# Nanobody substitutions against a cyanobacterial nitrate reductase

The target was nitrate reductase from Cyanobacteriota, possibly a single domain of it.

Target sequence: MNLFSQSRPKPNLAALQQIKTWVYDLLKLDPDIGISVSQLQCKEPDCPPIETVITILSQPAQQYKIHKALDDVEQVDLIRLFQTE

Starting nanobody sequence: QLQLVESGGGLVQAGGSMRLSCAASGTGFILGFGWHRQAPGKQRELVARIVAGGIRYDDSVKGRFTISRDNTKNTVYLQMNSLKVEDTAVYYCAALWVDAESLKIRPPYWGQGTQVTVSS

Computed backbone of the complex, before any changes:
Amino acid sequence: MNLFSQSRPKPNLAALQQIKTWVYDLLKLDPDIGISVSQLQCKEPDCPPIETVITILSQPAQQYKIHKALDDVEQVDLIRLFQTE
Amino acid sequence: QLQLVESGGGLVQAGGSMRLSCAASGTGFILGFGWHRQAPGKQRELVARIVAGGIRYDDSVKGRFTISRDNTKNTVYLQMNSLKVEDTAVYYCAALWVDAESLKIRPPYWGQGTQVTVSS
């Protein structure tokens, strides 16, 4: 019996993996191209308070921002981010 | 329903240039475009594709072909320079798209193709 089991940050890890899966599927990316997903909190006056940054590790690297917490990002946010008109 | 219309193919001398166009119309979210080609007796192969994650070219066309898009017209172009006889093929436009209601990625939709013939 393990009396000191710690809770896991399952929603954030699961959300991160879901975002990566969506990006690979939506863009048909080569699986050898890495994807980084980060959540940033900006304290500067003109910056949104929280955002999710998606970096596609191509050459050159491509960076995309969504003004939502990582756990709140939906597939439609990515579709709108990546669509043309 | 999505429709793709290729144009711009024809006959050209080796060393020459040609520009292919593909206009997309219909409903859905278009995430990107690609050009593929198929020579007689060969498998269809990727030539170039353009999507938010970047542009990719087949090694055989790097430096000679340029893919570009006009998002206001939902049109993709393939500028082909320094054409070689081995570039002779039917060129197909493909679109990567998402159904607007289901938000599901659909299989690549293909145009009917346009013949490019490079003579020596």

Every structure here was computed, and all statements about binding are predictions drawn from those structures, with nothing measured.

## F29Y and G53D

Predicted binding to the target after F29Y and G53D was reduced, so the starting design was retained. The binder's F29 (numbered sequentially along each chain), in CDR1, had rested against target I79 and Q83. G53, in CDR2, had grazed target L27, L29, I56, S58, Q62 and Y64. A charged aspartate may have suited that partly hydrophobic patch poorly, but the variant could not be placed reliably, and neither substitution was tested alone.

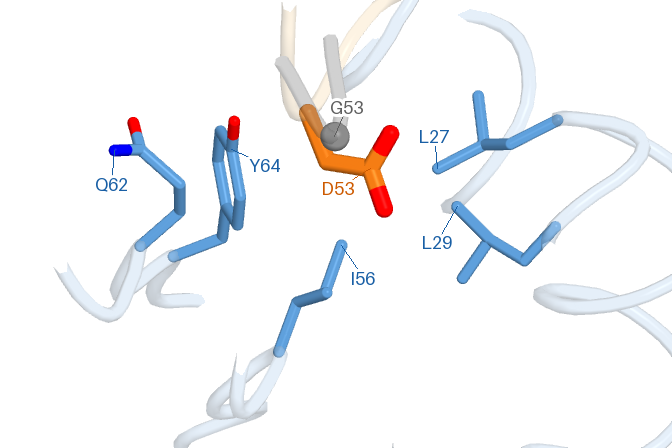
G53D is overlaid on the earlier design's pose, with the old residue gray, the new side chain orange and target L27, L29, I56, Q62 and Y64 blue. Each close-up shows one of several predicted models, with close polar atoms joined by dashes; some don't hold up in repeat predictions, and the text doesn't count them.

## A52I

In the A52I variant, predicted recognition of the target was poorer than in the starting design. In CDR2, A52 had fitted against target L27, Y64 and F82, with its backbone hydrogen-bonded to Y64. The isoleucine variant had no dependable pose. Its branched side chain may have been too large for a site where the backbone came so close to the target.

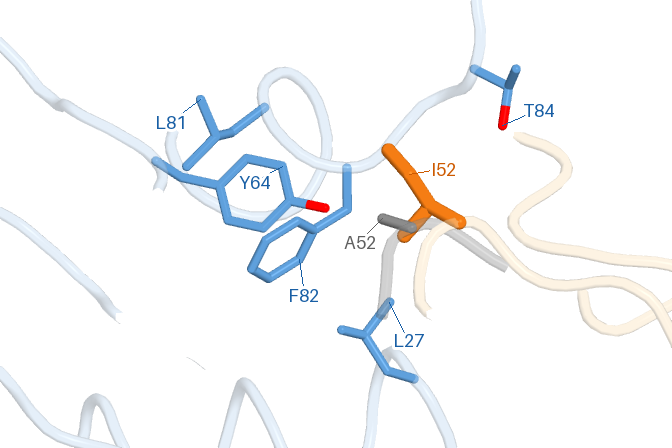
A52I is shown with target L27, Y64, L81, F82 and T84.

## A52F

The takeaway for A52F was that modelled binding deteriorated. An aromatic ring might seem a natural partner for target Y64 and F82, which alanine had touched, but this variant's placement was also uncertain. Two larger hydrophobic residues had now lost to alanine, suggesting that space was limiting.

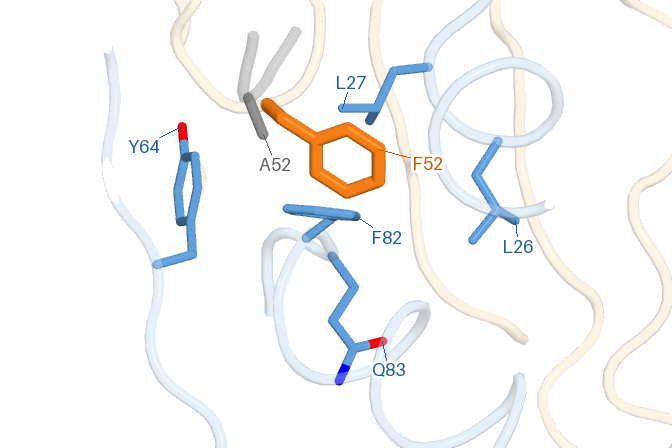
A52F is overlaid on the earlier design's pose beside target L26, L27, Y64, F82 and Q83.

## G54L

Predicted affinity for the target after G54L improved, and this variant became the best design so far. Glycine at this CDR2 position had made no consistent contact, whereas leucine reached target I56. Burying these two aliphatic side chains together probably supplied the gain, even though the binder's L96 lost its contact with target L27.

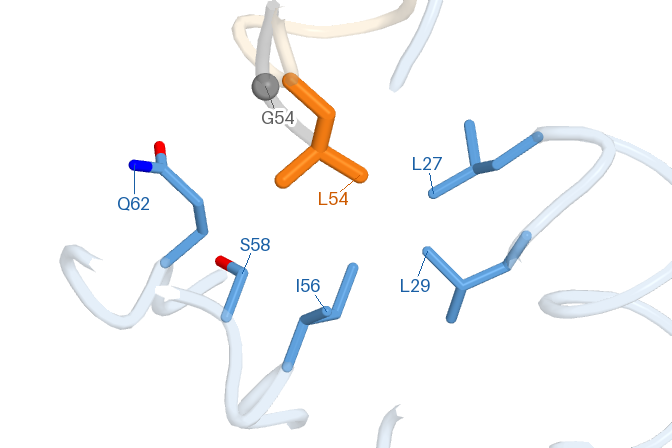
G54L is shown with target L27, L29, I56, S58 and Q62.

## F29T and I30S

For the variant with F29T and I30S, the expected strength of binding shrank sharply. In CDR1, F29 had lain against target I79 and Q83, while I30 had only brushed Q83. No reliable pose emerged. The smaller, polar replacements may have covered target I79 poorly or altered the loop's shape.

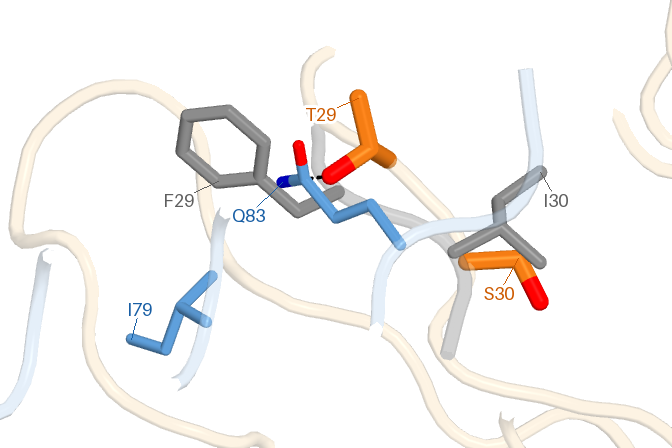
F29T and I30S are shown with target I79 and Q83.

## L103G and I105P

Binding to the target after L103G and I105P was predicted to fall. Both positions lay in CDR3, where L103 had contacted target V76 and I79, and I105 had contacted target D25 and L26. Glycine removes a side chain and loosens the backbone, while proline restricts it. Without a trustworthy pose, the cause of the loss remained unclear.

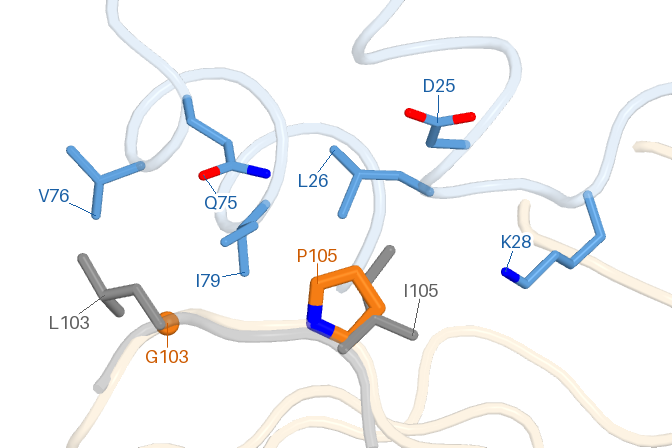
L103G and I105P are shown with target D25, L26, K28, Q75, V76 and I79.

## L31E and A52L

In the variant with L31E and A52L, modelled recognition was far poorer than in the best design so far. L31, in CDR1, had nestled against target L26, F82 and Q83, and the binder's A52 had also touched F82. The new pose was uncertain. A charge beside hydrophobic residues and crowding at position 52 were both plausible causes.

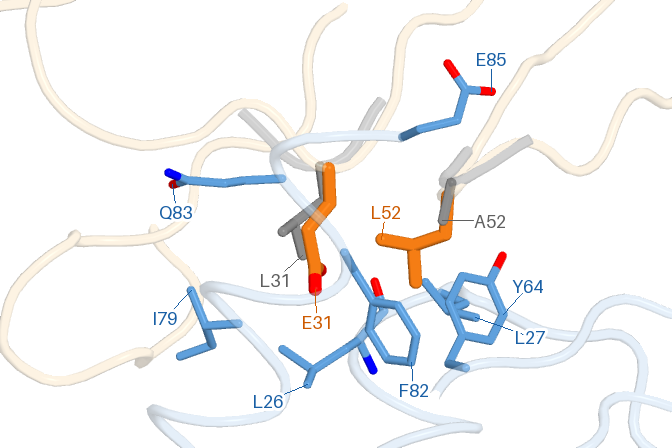
L31E and A52L are overlaid on the earlier design's pose beside target L26, L27, Y64, I79, F82, Q83 and E85.

## F29I and I105P

The takeaway for F29I with I105P was that predicted binding improved, and both were carried forward alongside G54L. I29 kept the contacts with target I79 and Q83, so these did not require an aromatic ring. P105 retained target L26 but lost D25, and the binder's L96 regained target L27.

Proline may have steadied CDR3, although neither substitution could be credited alone. Its acceptance here suggested that the earlier loss with L103G and I105P had involved the glycine.

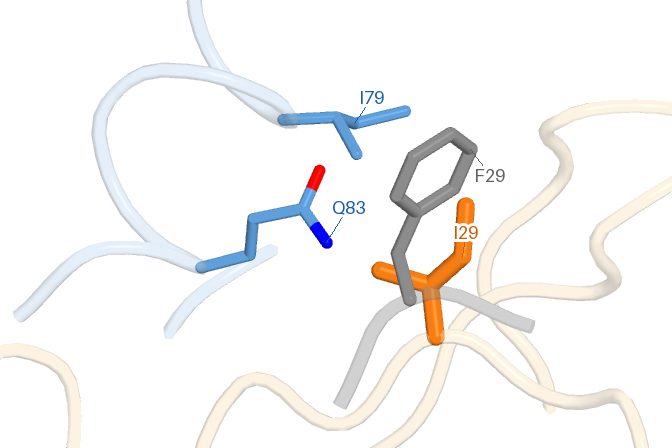
F29I is shown with target I79 and Q83.

## R49N and P105S

For the variant with R49N and P105S, the computed strength of binding shrank. R49, in CDR2, had hydrogen-bonded to the backbone of target L27 and K28, whereas the shorter asparagine made no lasting contact. S105 exchanged proline's packing against target L26 for a hydrogen bond to target D25. That bond apparently did not make up for the loss of arginine's reach, proline's packing, or both.

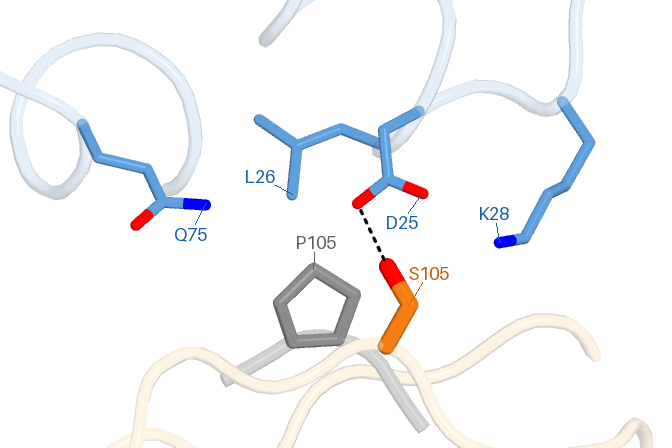
P105S is shown with target D25, L26, K28 and Q75.

## V51I and L96P

Predicted affinity after V51I and L96P was greatly reduced. In CDR2, I51 kept valine's contact with target L27 and added K28. In CDR3, P96 kept leucine's contact with target K28 but lost L27.

The changes spread further. The binder's R49 gained packing against target K28, and L54 against target L27. However, L31 lost target F82, A52 lost target L27, and R49 lost its hydrogen bond to the target L27 backbone. Together the substitutions seemed to unsettle the fit.

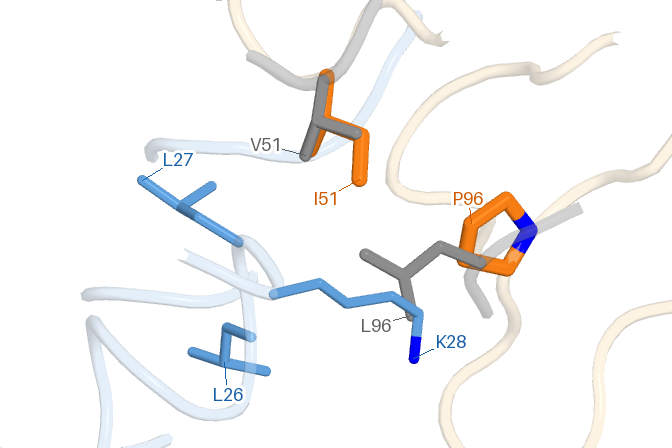
V51I and L96P are shown with target L26, L27 and K28.

## R56S and L96V

Binding to the target after R56S and L96V was predicted to improve, and both joined the best design so far. Neither arginine nor serine at CDR2 position 56 engaged the target consistently. V96 preserved leucine's contacts with target L27 and K28, while P105 gained target D25 and the binder's R106 formed a backbone hydrogen bond to target K28. The smaller valine may have let CDR3 settle closer, though an indirect contribution from R56S remained possible.

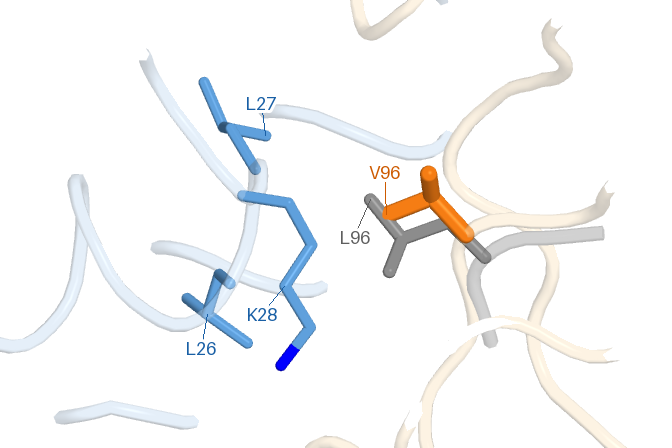
L96V is shown with target L26, L27 and K28.

## A52H and L103Q

In the variant with A52H and L103Q, predicted recognition was much poorer than in the best design so far. H52 contacted target Y64, F82 and E85 and hydrogen-bonded to the backbone of target F82 and T84. It gave up alanine's contact with target L27 and the backbone hydrogen bond to target Y64. Q103 touched target V76, as leucine had. Histidine was therefore the likelier cause, in keeping with the other large residues at position 52.

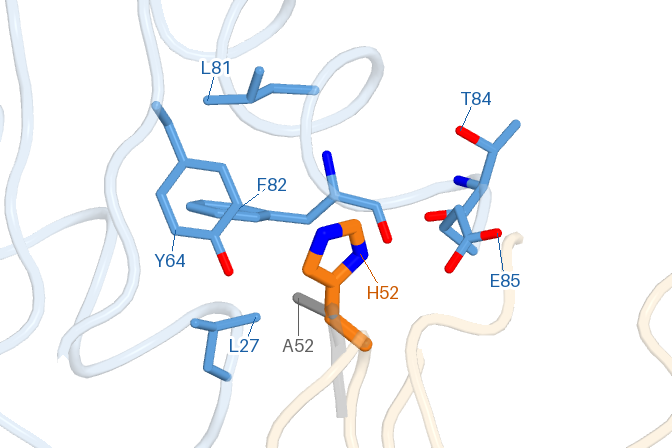
A52H is shown with target L27, Y64, L81, F82, T84 and E85.

## V96I and P105H

The takeaway for V96I with P105H was that modelled binding deteriorated severely. Where V96 had sat against target L27 and K28, I96 only skimmed L26 and K28. H105 kept proline's contacts with target D25 and L26, hydrogen-bonded to their backbone and reached target K28, but the binder's R106 lost its bond to K28. The added bulk may have displaced CDR3 at a cost that the new bonds could not repay.

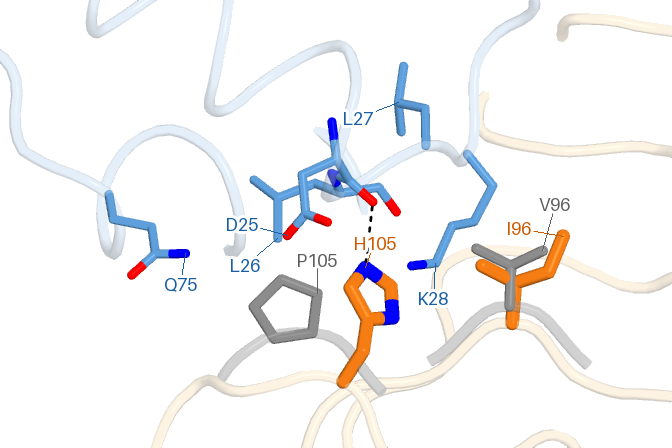
V96I and P105H are shown with target D25, L26, L27, K28 and Q75.

## V51I

Computed affinity after V51I alone was reduced. Isoleucine touched target L27 just as valine had, but the binder's V96 lost its own contact with that residue. Because positions 51 and 96 shared this partner, extra bulk at one may have crowded out the other.

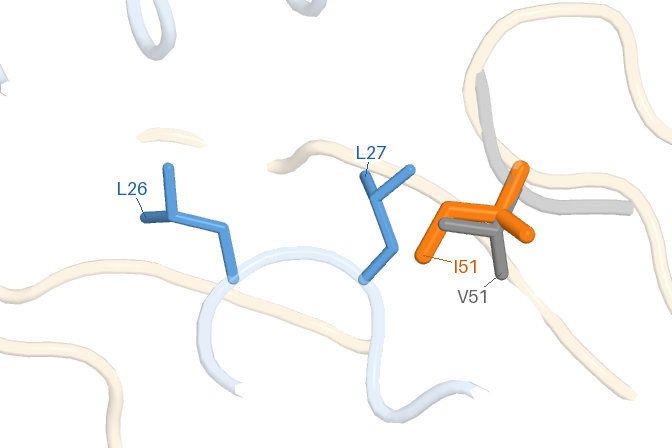
V51I is shown with target L26 and L27.

## V51I and V96S

For the variant with V51I and V96S, the predicted strength of binding shrank greatly. I51 still met target L27, but S96 lost valine's contact with L27 and scarcely reached target K28. The binder's R106 also lost its backbone hydrogen bond to K28. The drop exceeded that from V51I alone, suggesting that small, polar serine carried a cost of its own.

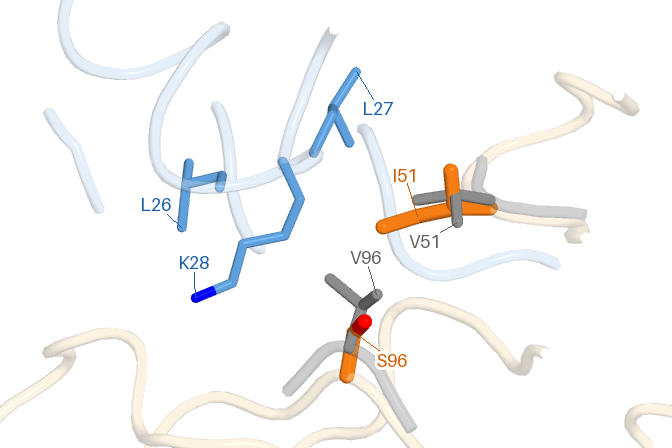
V51I and V96S are shown with target L26, L27 and K28.

## G53M and V96A

Binding to the target after G53M and V96A was predicted to fall steeply. G53 had lightly touched target Q62 and E85, and methionine lay against E85. A96 kept neither of valine's contacts with target L27 and K28. The binder's A52 also lost target L27 and its backbone hydrogen bond to target Y64. Methionine may have shifted CDR2, alanine may have left a gap, or both.

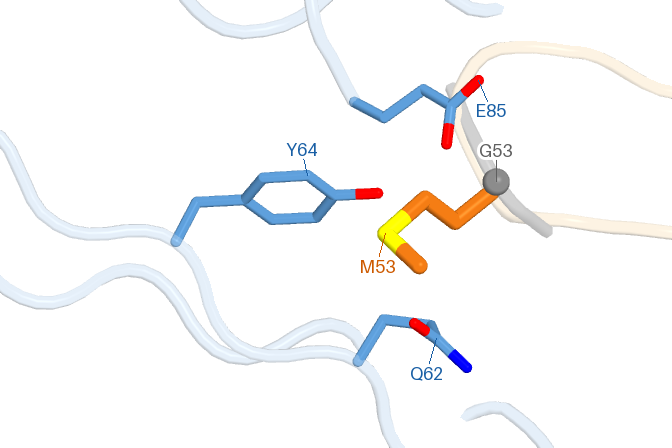
G53M is shown with target Q62, Y64 and E85.

## L103N

In the L103N variant, predicted recognition was about equal to that of the best design so far, and leucine was retained. L103 had contacted target V76, whereas asparagine contacted target I79 on the same helix. This tolerance of a polar residue suggested that position 103 depended little on hydrophobic burial.

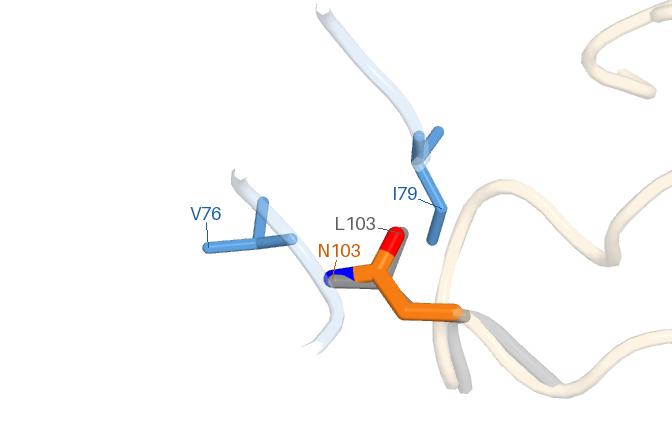
L103N is shown with target V76 and I79.

## F29I, G54L, R56S, L96V and I105P together

The best design overall carried these five substitutions. Its predicted binding was far better than that of the starting design, and its interface was modelled with moderate confidence.

Final nanobody sequence: QLQLVESGGGLVQAGGSMRLSCAASGTGIILGFGWHRQAPGKQRELVARIVAGLISYDDSVKGRFTISRDNTKNTVYLQMNSLKVEDTAVYYCAAVWVDAESLKPRPPYWGQGTQVTVSS

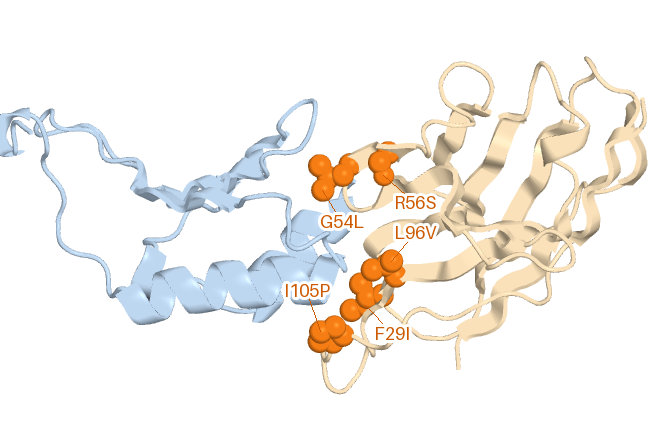
The whole final complex is shown with the target pale blue, the binder pale orange and the side chains changed from the start as orange spheres.

## What the predictions favored

The predictions favored closely fitted hydrophobic side chains around target L26, L27, I79 and F82. In the binder's CDR1, I29 and L31 covered target L26, I79, F82 and Q83 between them. CDR2 did best with valine at 51 against target L27, a small alanine at 52 with its backbone bonded to target Y64, and glycine at 53. A long arginine at 49 reached the backbone of target L27 and K28. Leucine at 54, against target I56 and Q62, gave the only gain traced to a single substitution.

In CDR3, the favored combination placed a medium-sized valine at 96 against target L27 and K28, V98 against target I79, and proline at 105 against target D25 and L26, with the R106 backbone bonded to target K28. Position 103 accepted leucine or asparagine.

The predictions argued most directly against enlarging binder positions 51 and 52. Paired substitutions also cautioned against polar or charged residues at 29 to 31, larger residues at 53, a shorter one at 49, glycine at 103, and replacing V96 or P105. New hydrogen bonds did not rescue variants that gave up existing packing and backbone bonds.